# Nanobody mutants against an RsmD-family RNA methyltransferase

The target is an RsmD-family RNA methyltransferase from Mageeibacillus indolicus.

Target sequence: MPRVISGMARSIQLVCPKGRTTRPSADKTKEGIFNVLQARLSFAGLHVLDLFAGSGQLAIEALSRGAARATLVDRSNEARQAQIINLQKTHLTELADIYTTSVAGFLNQAAVRSEKFDLILMDPPYADLATFWQKNAAVLSSILSPGGILAVEGGKETELDKVVTDLQLFKHCHYGSAMVVFYMKNIIST

Starting nanobody, numbered sequentially along the chain: QVQLQESGGGLVQAGGSLRLSCAASERTDDIVNMGWFRQGPGKEREFAAAIRWSNGYTYYADSVKGRFTISRDNDKNTVYLQMNSLKPDDTAVYYCAAARWLNALGPDSPDYYQYWGQGTQVTVSS

The predicted pose of the binder on its target:
Amino acid sequence: MPRVISGMARSIQLVCPKGRTTRPSADKTKEGIFNVLQARLSFAGLHVLDLFAGSGQLAIEALSRGAARATLVDRSNEARQAQIINLQKTHLTELADIYTTSVAGFLNQAAVRSEKFDLILMDPPYADLATFWQKNAAVLSSILSPGGILAVEGGKETELDKVVTDLQLFKHCHYGSAMVVFYMKNIIST
Amino acid sequence: QVQLQESGGGLVQAGGSLRLSCAASERTDDIVNMGWFRQGPGKEREFAAAIRWSNGYTYYADSVKGRFTISRDNDKNTVYLQMNSLKPDDTAVYYCAAARWLNALGPDSPDYYQYWGQGTQVTVSS
Repeated sequence: MPRVISGMARSIQLVCPKGRTTRPSADKTKEGIFNVLQARLSFAGLHVLDLFAGSGQLAIEALSRGAARATLVDRSNEARQAQIINLQKTHLTELADIYTTSVAGFLNQAAVRSEKFDLILMDPPYADLATFWQKNAAVLSSILSPGGILAVEGGKETELDKVVTDLQLFKHCHYGSAMVVFYMKNIIST
Repeated sequence: QVQLQESGGGLVQAGGSLRLSCAASERTDDIVNMGWFRQGPGKEREFAAAIRWSNGYTYYADSVKGRFTISRDNDKNTVYLQMNSLKPDDTAVYYCAAARWLNALGPDSPDYYQYWGQGTQVTVSS
């Protein structure tokens, strides 16, 4: 079972959506992601977007470490149920917004509204990542704040563009059977 | 280049109130935080308050919590600092600051910010 690694909700165990199992390396992958993020961002005040959120564990980790708000997006009712339980267990319900809708639909609406998120975390089904990225990377760039980070989880052999619009790949890491690719949104020259 | 213009400083008796304003010269679409720092006589510049532009989240130094309120007006590219229950120790030059990107430093660090105003003097008499 995944657990919160650090912050105000540290050590709380989280439930998984029915019909989904946690990968064996999930806690190691989450720790690795947040080690990279912590070196580059201060979490206080940030708005986090968790795409393909599942249990909500990535959003909840960010909130536990001091993020101000999190938006969780997953089309699955099973994910929604797990997210509700996990937010209640961690006492973070008031800091989170749950959207039970397609990720593509959510992104389109966020772009139309000119919304900004400071940290975007996404863990799509590995088989779908390449197609999803091709269609949505530009929209992801458009809703990310300057200096913000996009972290993309994929399988071992994930290969994504080094540059897409304003997104610049700055790191990729292997965590067991997963690879996480990190982008930063380029800043406007001073 | 963003230019910041503070106003609203002055002399006030202890227990009184002042409202500072800071207007940005250009659109703030790419500003991530605005904040207020202060430098008292013989002291280093210290954090007072900041606001996250996109979502309105506020940050306060412990020394001003409950007495100061930061707010914003996105339409006017302006941030305000309402200062209540002022003490002689609040006497300082107050500087407005703006950050255009996120980084590992927090909004309570002067090095987080790229743009600074000229400052406005606040003097609290006993």

Nothing here is measured in a laboratory: every structure and every outcome is a computational prediction.

1. D30→M + Y59→S + W101→V is expected to be a weaker binder than the starting design, which remains the parent sequence. In the nanobody's CDR2, Y59 lies against target A44 and G45 and hydrogen-bonds to the A44 backbone, whereas serine makes no lasting contact. In CDR3, W101 covers target P146, I187 and T190, but valine reaches only I187. Lost aromatic surface is a plausible cause, with CDR1 position 30 only grazing the target in either form.

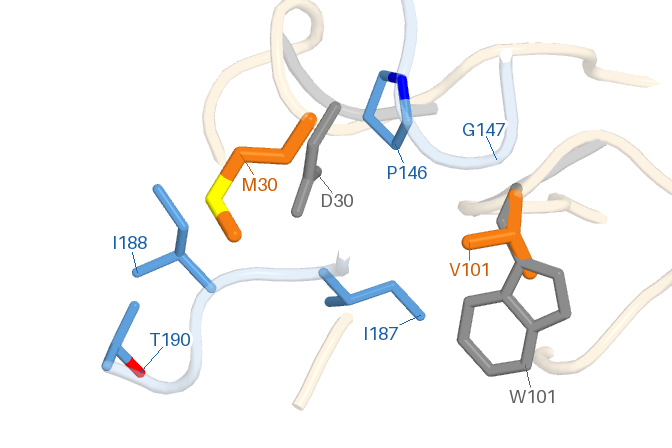
W101→V and D30→M near target P146, I187, I188 and T190, with old side chains gray, new ones orange and target residues blue. In every panel, a dashed line is a polar contact in that particular model; the discussion ignores those that don't recur across predictions.

2. With R52→Y + Y57→K + Y115→W, a much weaker binder is expected, and the complex cannot be modelled reliably. In the parent sequence, CDR2 residue R52 forms a salt bridge with target D118, and Y57 rests against target G45 and A68. Tyrosine cannot supply the charge, nor lysine the flat ring, so either loss could matter. Nanobody Y115 has no persistent contact to lose.

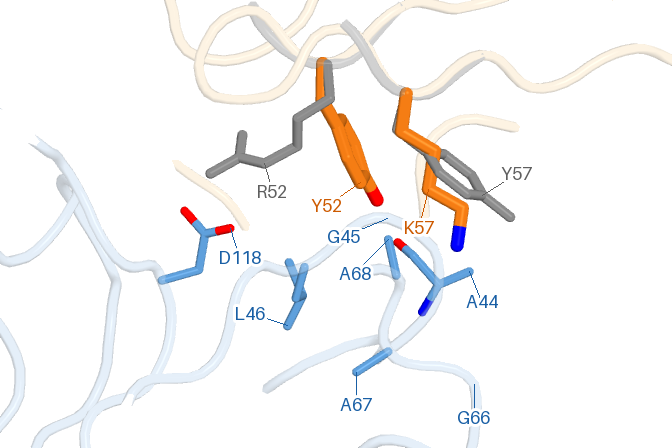
R52→Y and Y57→K, overlaid on the parent pose, near target G45, A68 and D118.

3. Y57→R + Y59→F + G106→A gives an expected weaker binder. R57 retains target A68 but leaves G45. F59 still covers target A44 and G45, though without a hydroxyl it loses the hydrogen bond. CDR3 position 106 only brushes target S42, before and after. New hydrogen bonds, from nanobody R52 to the target A44 backbone and from S54 to target D118, apparently do not compensate.

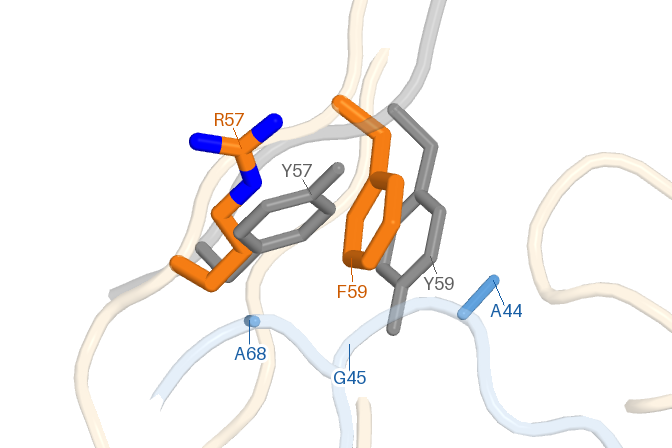
Y59→F and Y57→R beside target A44, G45 and A68.

4. The mutant Y57→D + Y59→I + A104→I is expected to be a far weaker binder. No dependable pose emerges, so only the old contacts offer clues. Both CDR2 rings over target G45 are removed, and a branched side chain replaces CDR3 A104, which sits against target R40 and shares a backbone hydrogen bond with it.

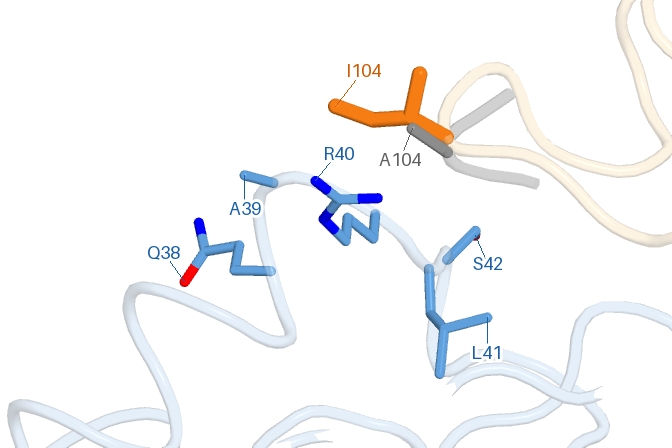
A104→I, overlaid on the parent pose, beside target residues Q38 to S42.

5. For N103→I + D111→E, the expectation is a much weaker binder. Nanobody N103 pairs backbone to backbone with target S42, while I103 only skims R40, L41 and S42. Isoleucine's branching may disfavor the local CDR3 conformation. CDR2 suffers too, as N55 loses its hydrogen bond to the target G45 backbone and Y59 its packing against A44. Neither residue at nanobody position 111 engages the target steadily.

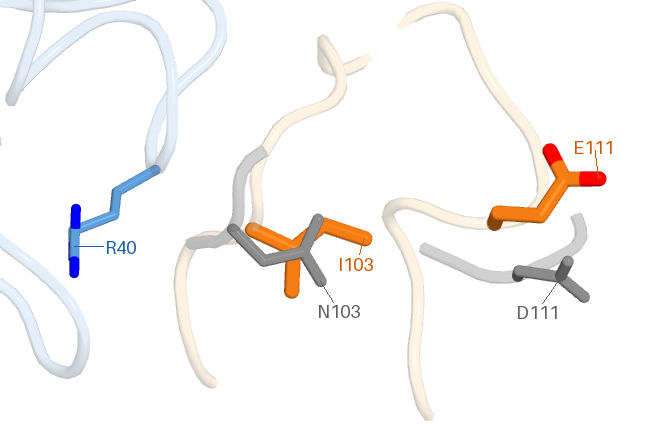
N103→I and D111→E, shown with target R40.

6. Y57→V + N103→S is expected to be a weaker binder. S103 preserves the backbone bond to target S42. V57 keeps target A68 but trades G45 for H47 and R69. This suggests that a ring suits position 57, perhaps because it can lie close against a glycine, although the serine's contribution is not separated.

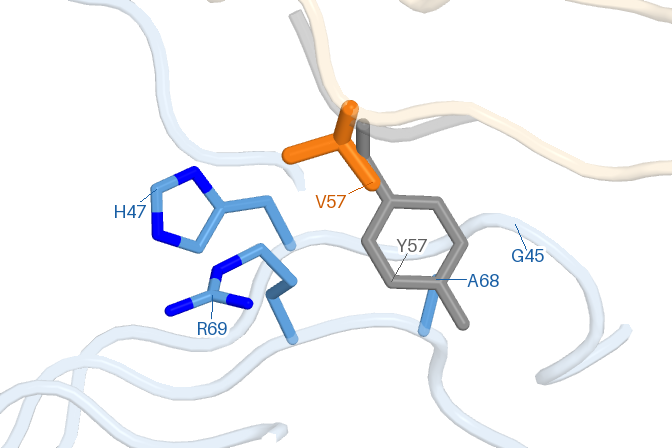
Y57→V near target G45, H47, A68 and R69, with the parent nanobody overlaid on the new pose.

7. R100→W + N103→W yields an expected far weaker binder, with no trustworthy model of the complex. In the parent sequence, CDR3 residue R100 lightly touches target P146, I188 and S189. Two bulky rings may crowd the loop, one of them where it pairs with target S42.

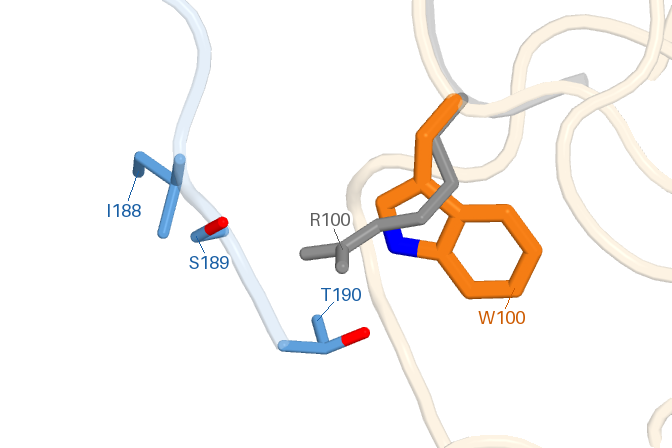
R100→W near target I188, S189 and T190.

8. From Y59→W + W101→Y + N103→Y, a weaker binder is expected. W59 covers target A44 and G45 without the tyrosine's hydrogen bond, and Y101 holds target I187 but not P146 or T190. Y103 loses the backbone pairing with target S42, as isoleucine does in mutant 5, hinting that large side chains fit poorly there.

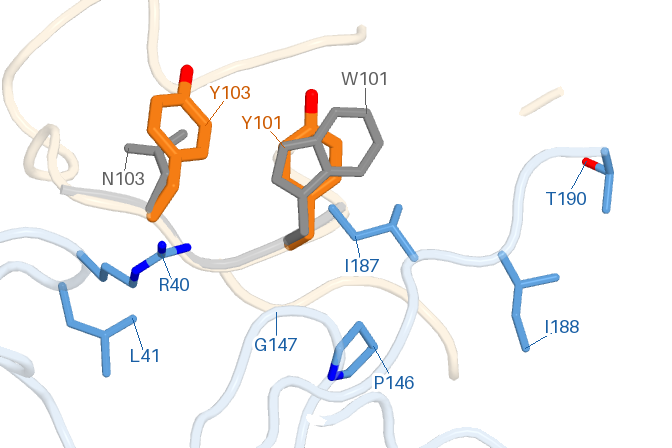
W101→Y and N103→Y near target R40, L41, P146 and I187.

9. R100→K + L102→Y is expected to be a much weaker binder, and its placement on the target is uncertain. In the parent sequence, CDR3 residue L102 nestles among target L41, L46, D118 and G147 while its backbone bonds to that of P146. Tyrosine may be too large for this niche, though the lysine could also contribute.

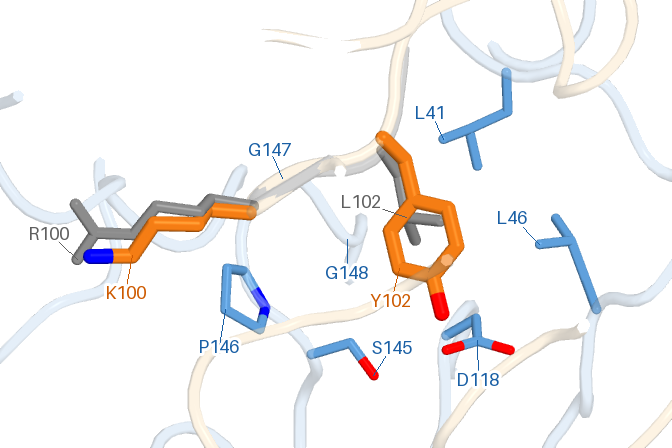
L102→Y and R100→K, overlaid on the parent pose, near target L41, L46, D118 and G147.

10. Combining V32→I + N55→G + L102→Q gives an expected weaker binder. Q102 keeps the bond to target P146 and adds one to D118, but leaves the nonpolar L41 and L46. G55 loses the asparagine's hydrogen bond to target G45, and nanobody Y57 and Y59 slip off G45 and A44, respectively. This loosening probably outweighs the gains, which include CDR1 I32 meeting target S145.

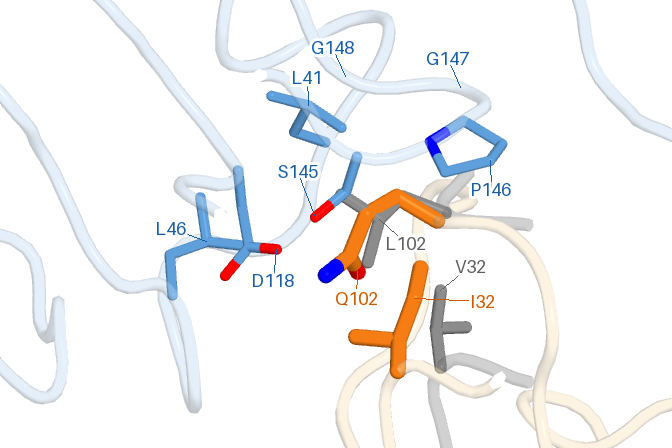
L102→Q and V32→I near target L41, L46, D118, S145 and P146.

11. W101→Y + P110→K is expected to be a stronger binder and becomes the parent sequence. Y101 gives up target T190 but holds both P146 and I187, so the smaller ring seems sufficient for this nonpolar patch. CDR3 position 110 stays clear of the target. The contacts do not explain the improvement, which could come from either mutation.

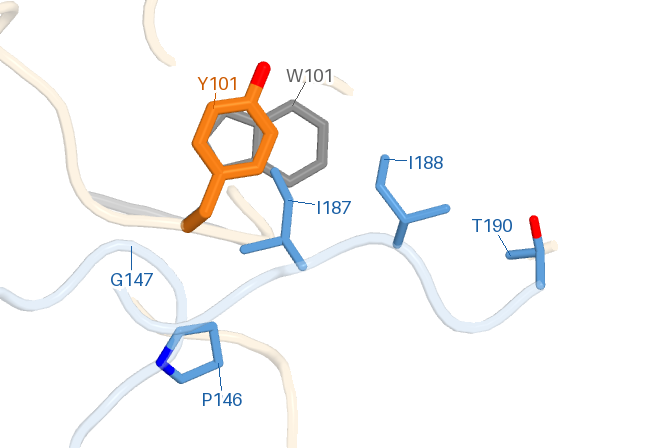
W101→Y beside target P146, I187 and T190.

12. With Y57→D + A104→G, a far weaker binder is expected. The pose shifts: D57 leaves target G45 and A68 and merely grazes R69, while the G104 backbone bonds to target S42 instead of R40. Nanobody N55 and Y59 lose their hydrogen bonds to target G45 and A44. Removing a ring and adding backbone flexibility may together unsettle both loops.

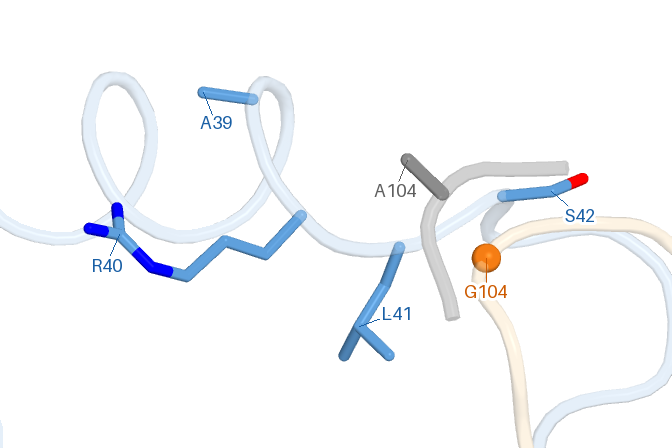
A104→G beside target A39, R40, L41 and S42.

13. V32→P + Y59→W + A104→K gives an expected stronger binder, which is carried forward. P32 maintains contact with target P146 and may stiffen CDR1. K104 retains alanine's packing and backbone bond with target R40. W59 keeps only target G45, so the bond to A44 appears dispensable. Nanobody L102 leaves target L41 and L46, but R52 gains a hydrogen bond to the G45 backbone, and S54 contacts and hydrogen-bonds to target H47. Closer CDR2 engagement may explain the gain, though no single mutation can be credited.

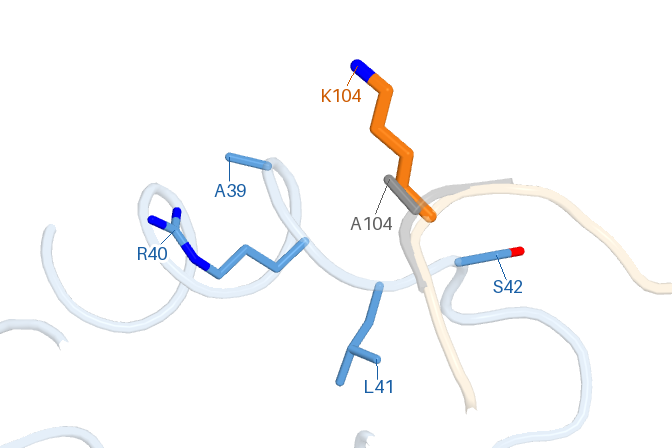
A104→K beside target A39, R40, L41 and S42.

14. Y57→Q + L102→G + L105→F is expected to be a much weaker binder than this new parent sequence, and no reliable pose is found. Glycine removes the side chain lying against target D118 and G147, and glutamine removes the ring over target G45 and A68. These seem likelier causes than the change to CDR3 L105, which only brushes target S42.

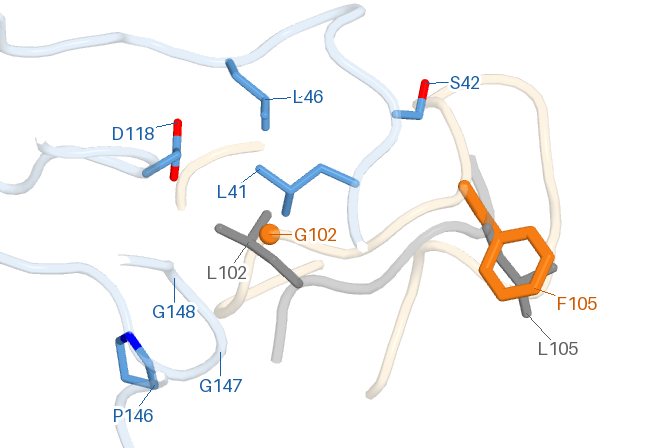
L102→G and L105→F, overlaid on the parent pose, near target S42, D118, P146 and G147.

15. For P32→Y + N55→H + K104→L, the expectation is a far weaker binder. Y32 moves from target P146 to a hydrogen bond with D118. H55 keeps the bond to target G45, but both it and nanobody S54 lose hold of target H47. L104 touches target R40 without the backbone bond. These losses in two loops probably outweigh the new bond.

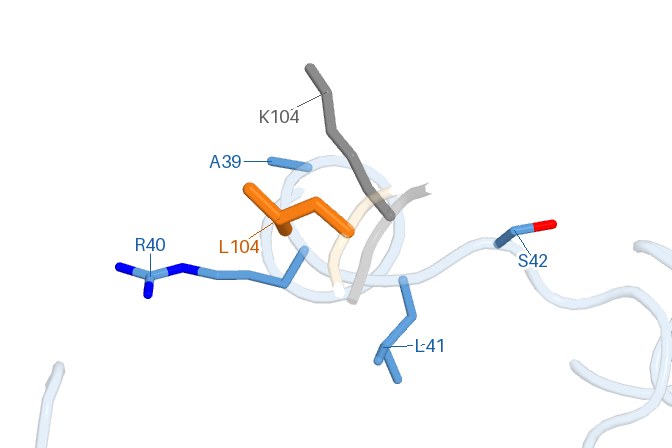
K104→L beside target A39, R40, L41 and S42.

16. R52→Q + K104→R is expected to be a much weaker binder, with no credible docked structure. Neutral glutamine cannot form the salt bridge to target D118, a likely cause that echoes mutant 2. Arginine at 104 preserves the charge, but its bulkier tip near target R40 may also be unfavorable.

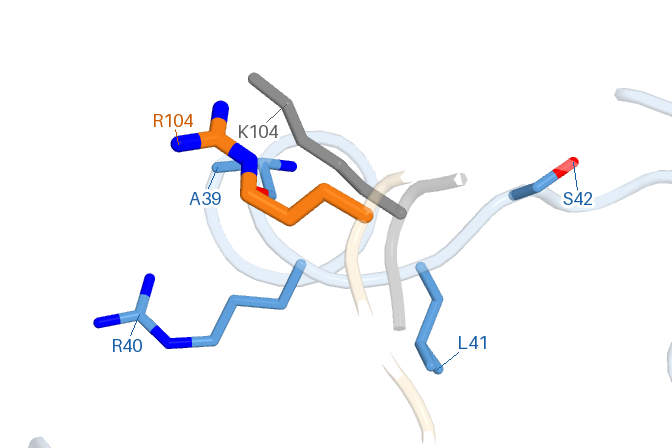
K104→R, overlaid on the parent pose, beside target A39, R40, L41 and S42.

17. From S54→K + R100→K, a far weaker binder is expected. In the parent sequence, the small CDR2 residue S54 fits against target H47 and K116 and hydrogen-bonds to H47 and D118. K54 instead reaches the target S114 backbone and lies beside the like-charged K116, abandoning both bonds. K100 loses the hydrogen bond that R100 now makes to the target I188 backbone. Poor fit at 54 is plausible but not isolated.

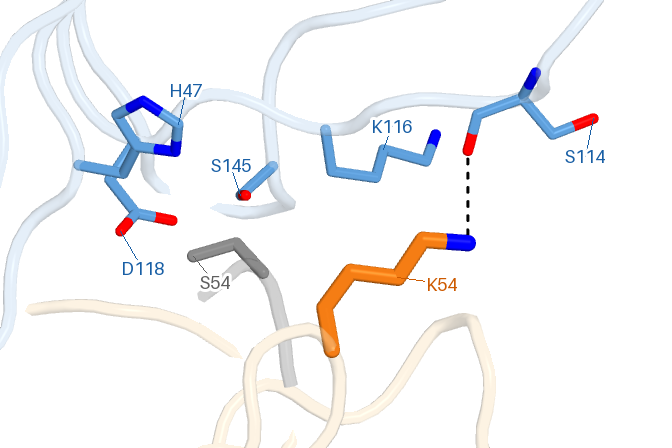
S54→K among target H47, S114, K116 and D118.

18. N33→D + G106→L + S109→N is expected to be a stronger binder and replaces the parent sequence. L106 settles against target S42, where glycine has no steady contact, while nanobody positions 33 and 109 remain off the interface. The added packing may account for the gain, although indirect effects of the other mutations are possible. The improvement comes despite nanobody R100 and N103 losing their bonds to target I188 and S42.

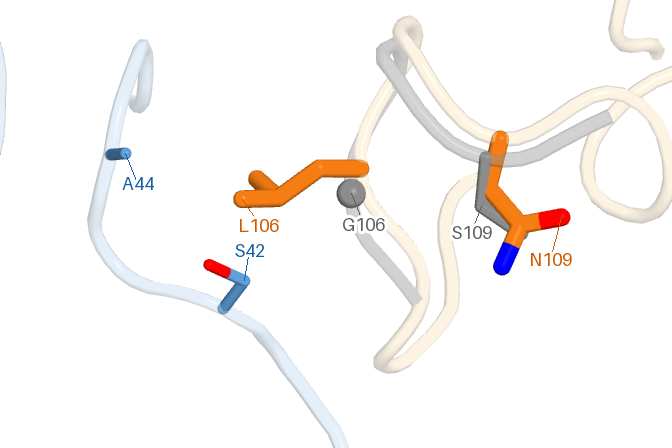
G106→L and S109→N, shown with target S42 and A44.

Mutant 18 is the best design overall. It has a confidently modelled interface and is expected to be a much stronger binder than the start, carrying V32→P + N33→D + Y59→W + W101→Y + A104→K + G106→L + S109→N + P110→K.

Final sequence: QVQLQESGGGLVQAGGSLRLSCAASERTDDIPDMGWFRQGPGKEREFAAAIRWSNGYTWYADSVKGRFTISRDNDKNTVYLQMNSLKPDDTAVYYCAAARYLNKLLPDNKDYYQYWGQGTQVTVSS

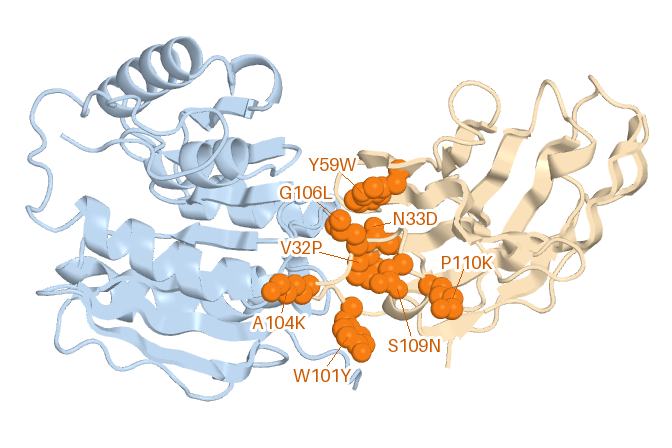
The final complex, with the target pale blue, the nanobody pale orange and side chains that differ from the start as orange spheres.

The predictions favor a binder that combines hydrogen bonds to the target's loop backbone with a few well-placed side chains, although mutations made in groups leave individual roles inferred. In CDR2, they favor arginine at 52 to pair with target D118, a small polar serine at 54 beside H47 and D118, and asparagine at 55 to bond with G45. Aromatic rings suit 57 and 59, covering target G45 and A68. In CDR1 of the final model, P32 meets target P146 and D30 forms a salt bridge with K116.

In CDR3, the favored residues are an aromatic at 101 over target P146 and I187, and leucine at 102 against D118 and G147, with its backbone bonded to P146. Alanine or lysine at 104 preserves the backbone bond to target R40, and leucine at 106 adds contact with S42.

The predictions disfavor mutants that neutralize nanobody position 52, put lysine at 54, remove the ring at 57 or 59, replace L102, or place bulky or branched residues at 103. New hydrogen bonds to target D118 do not rescue mutants that give up contacts around G45 or H47.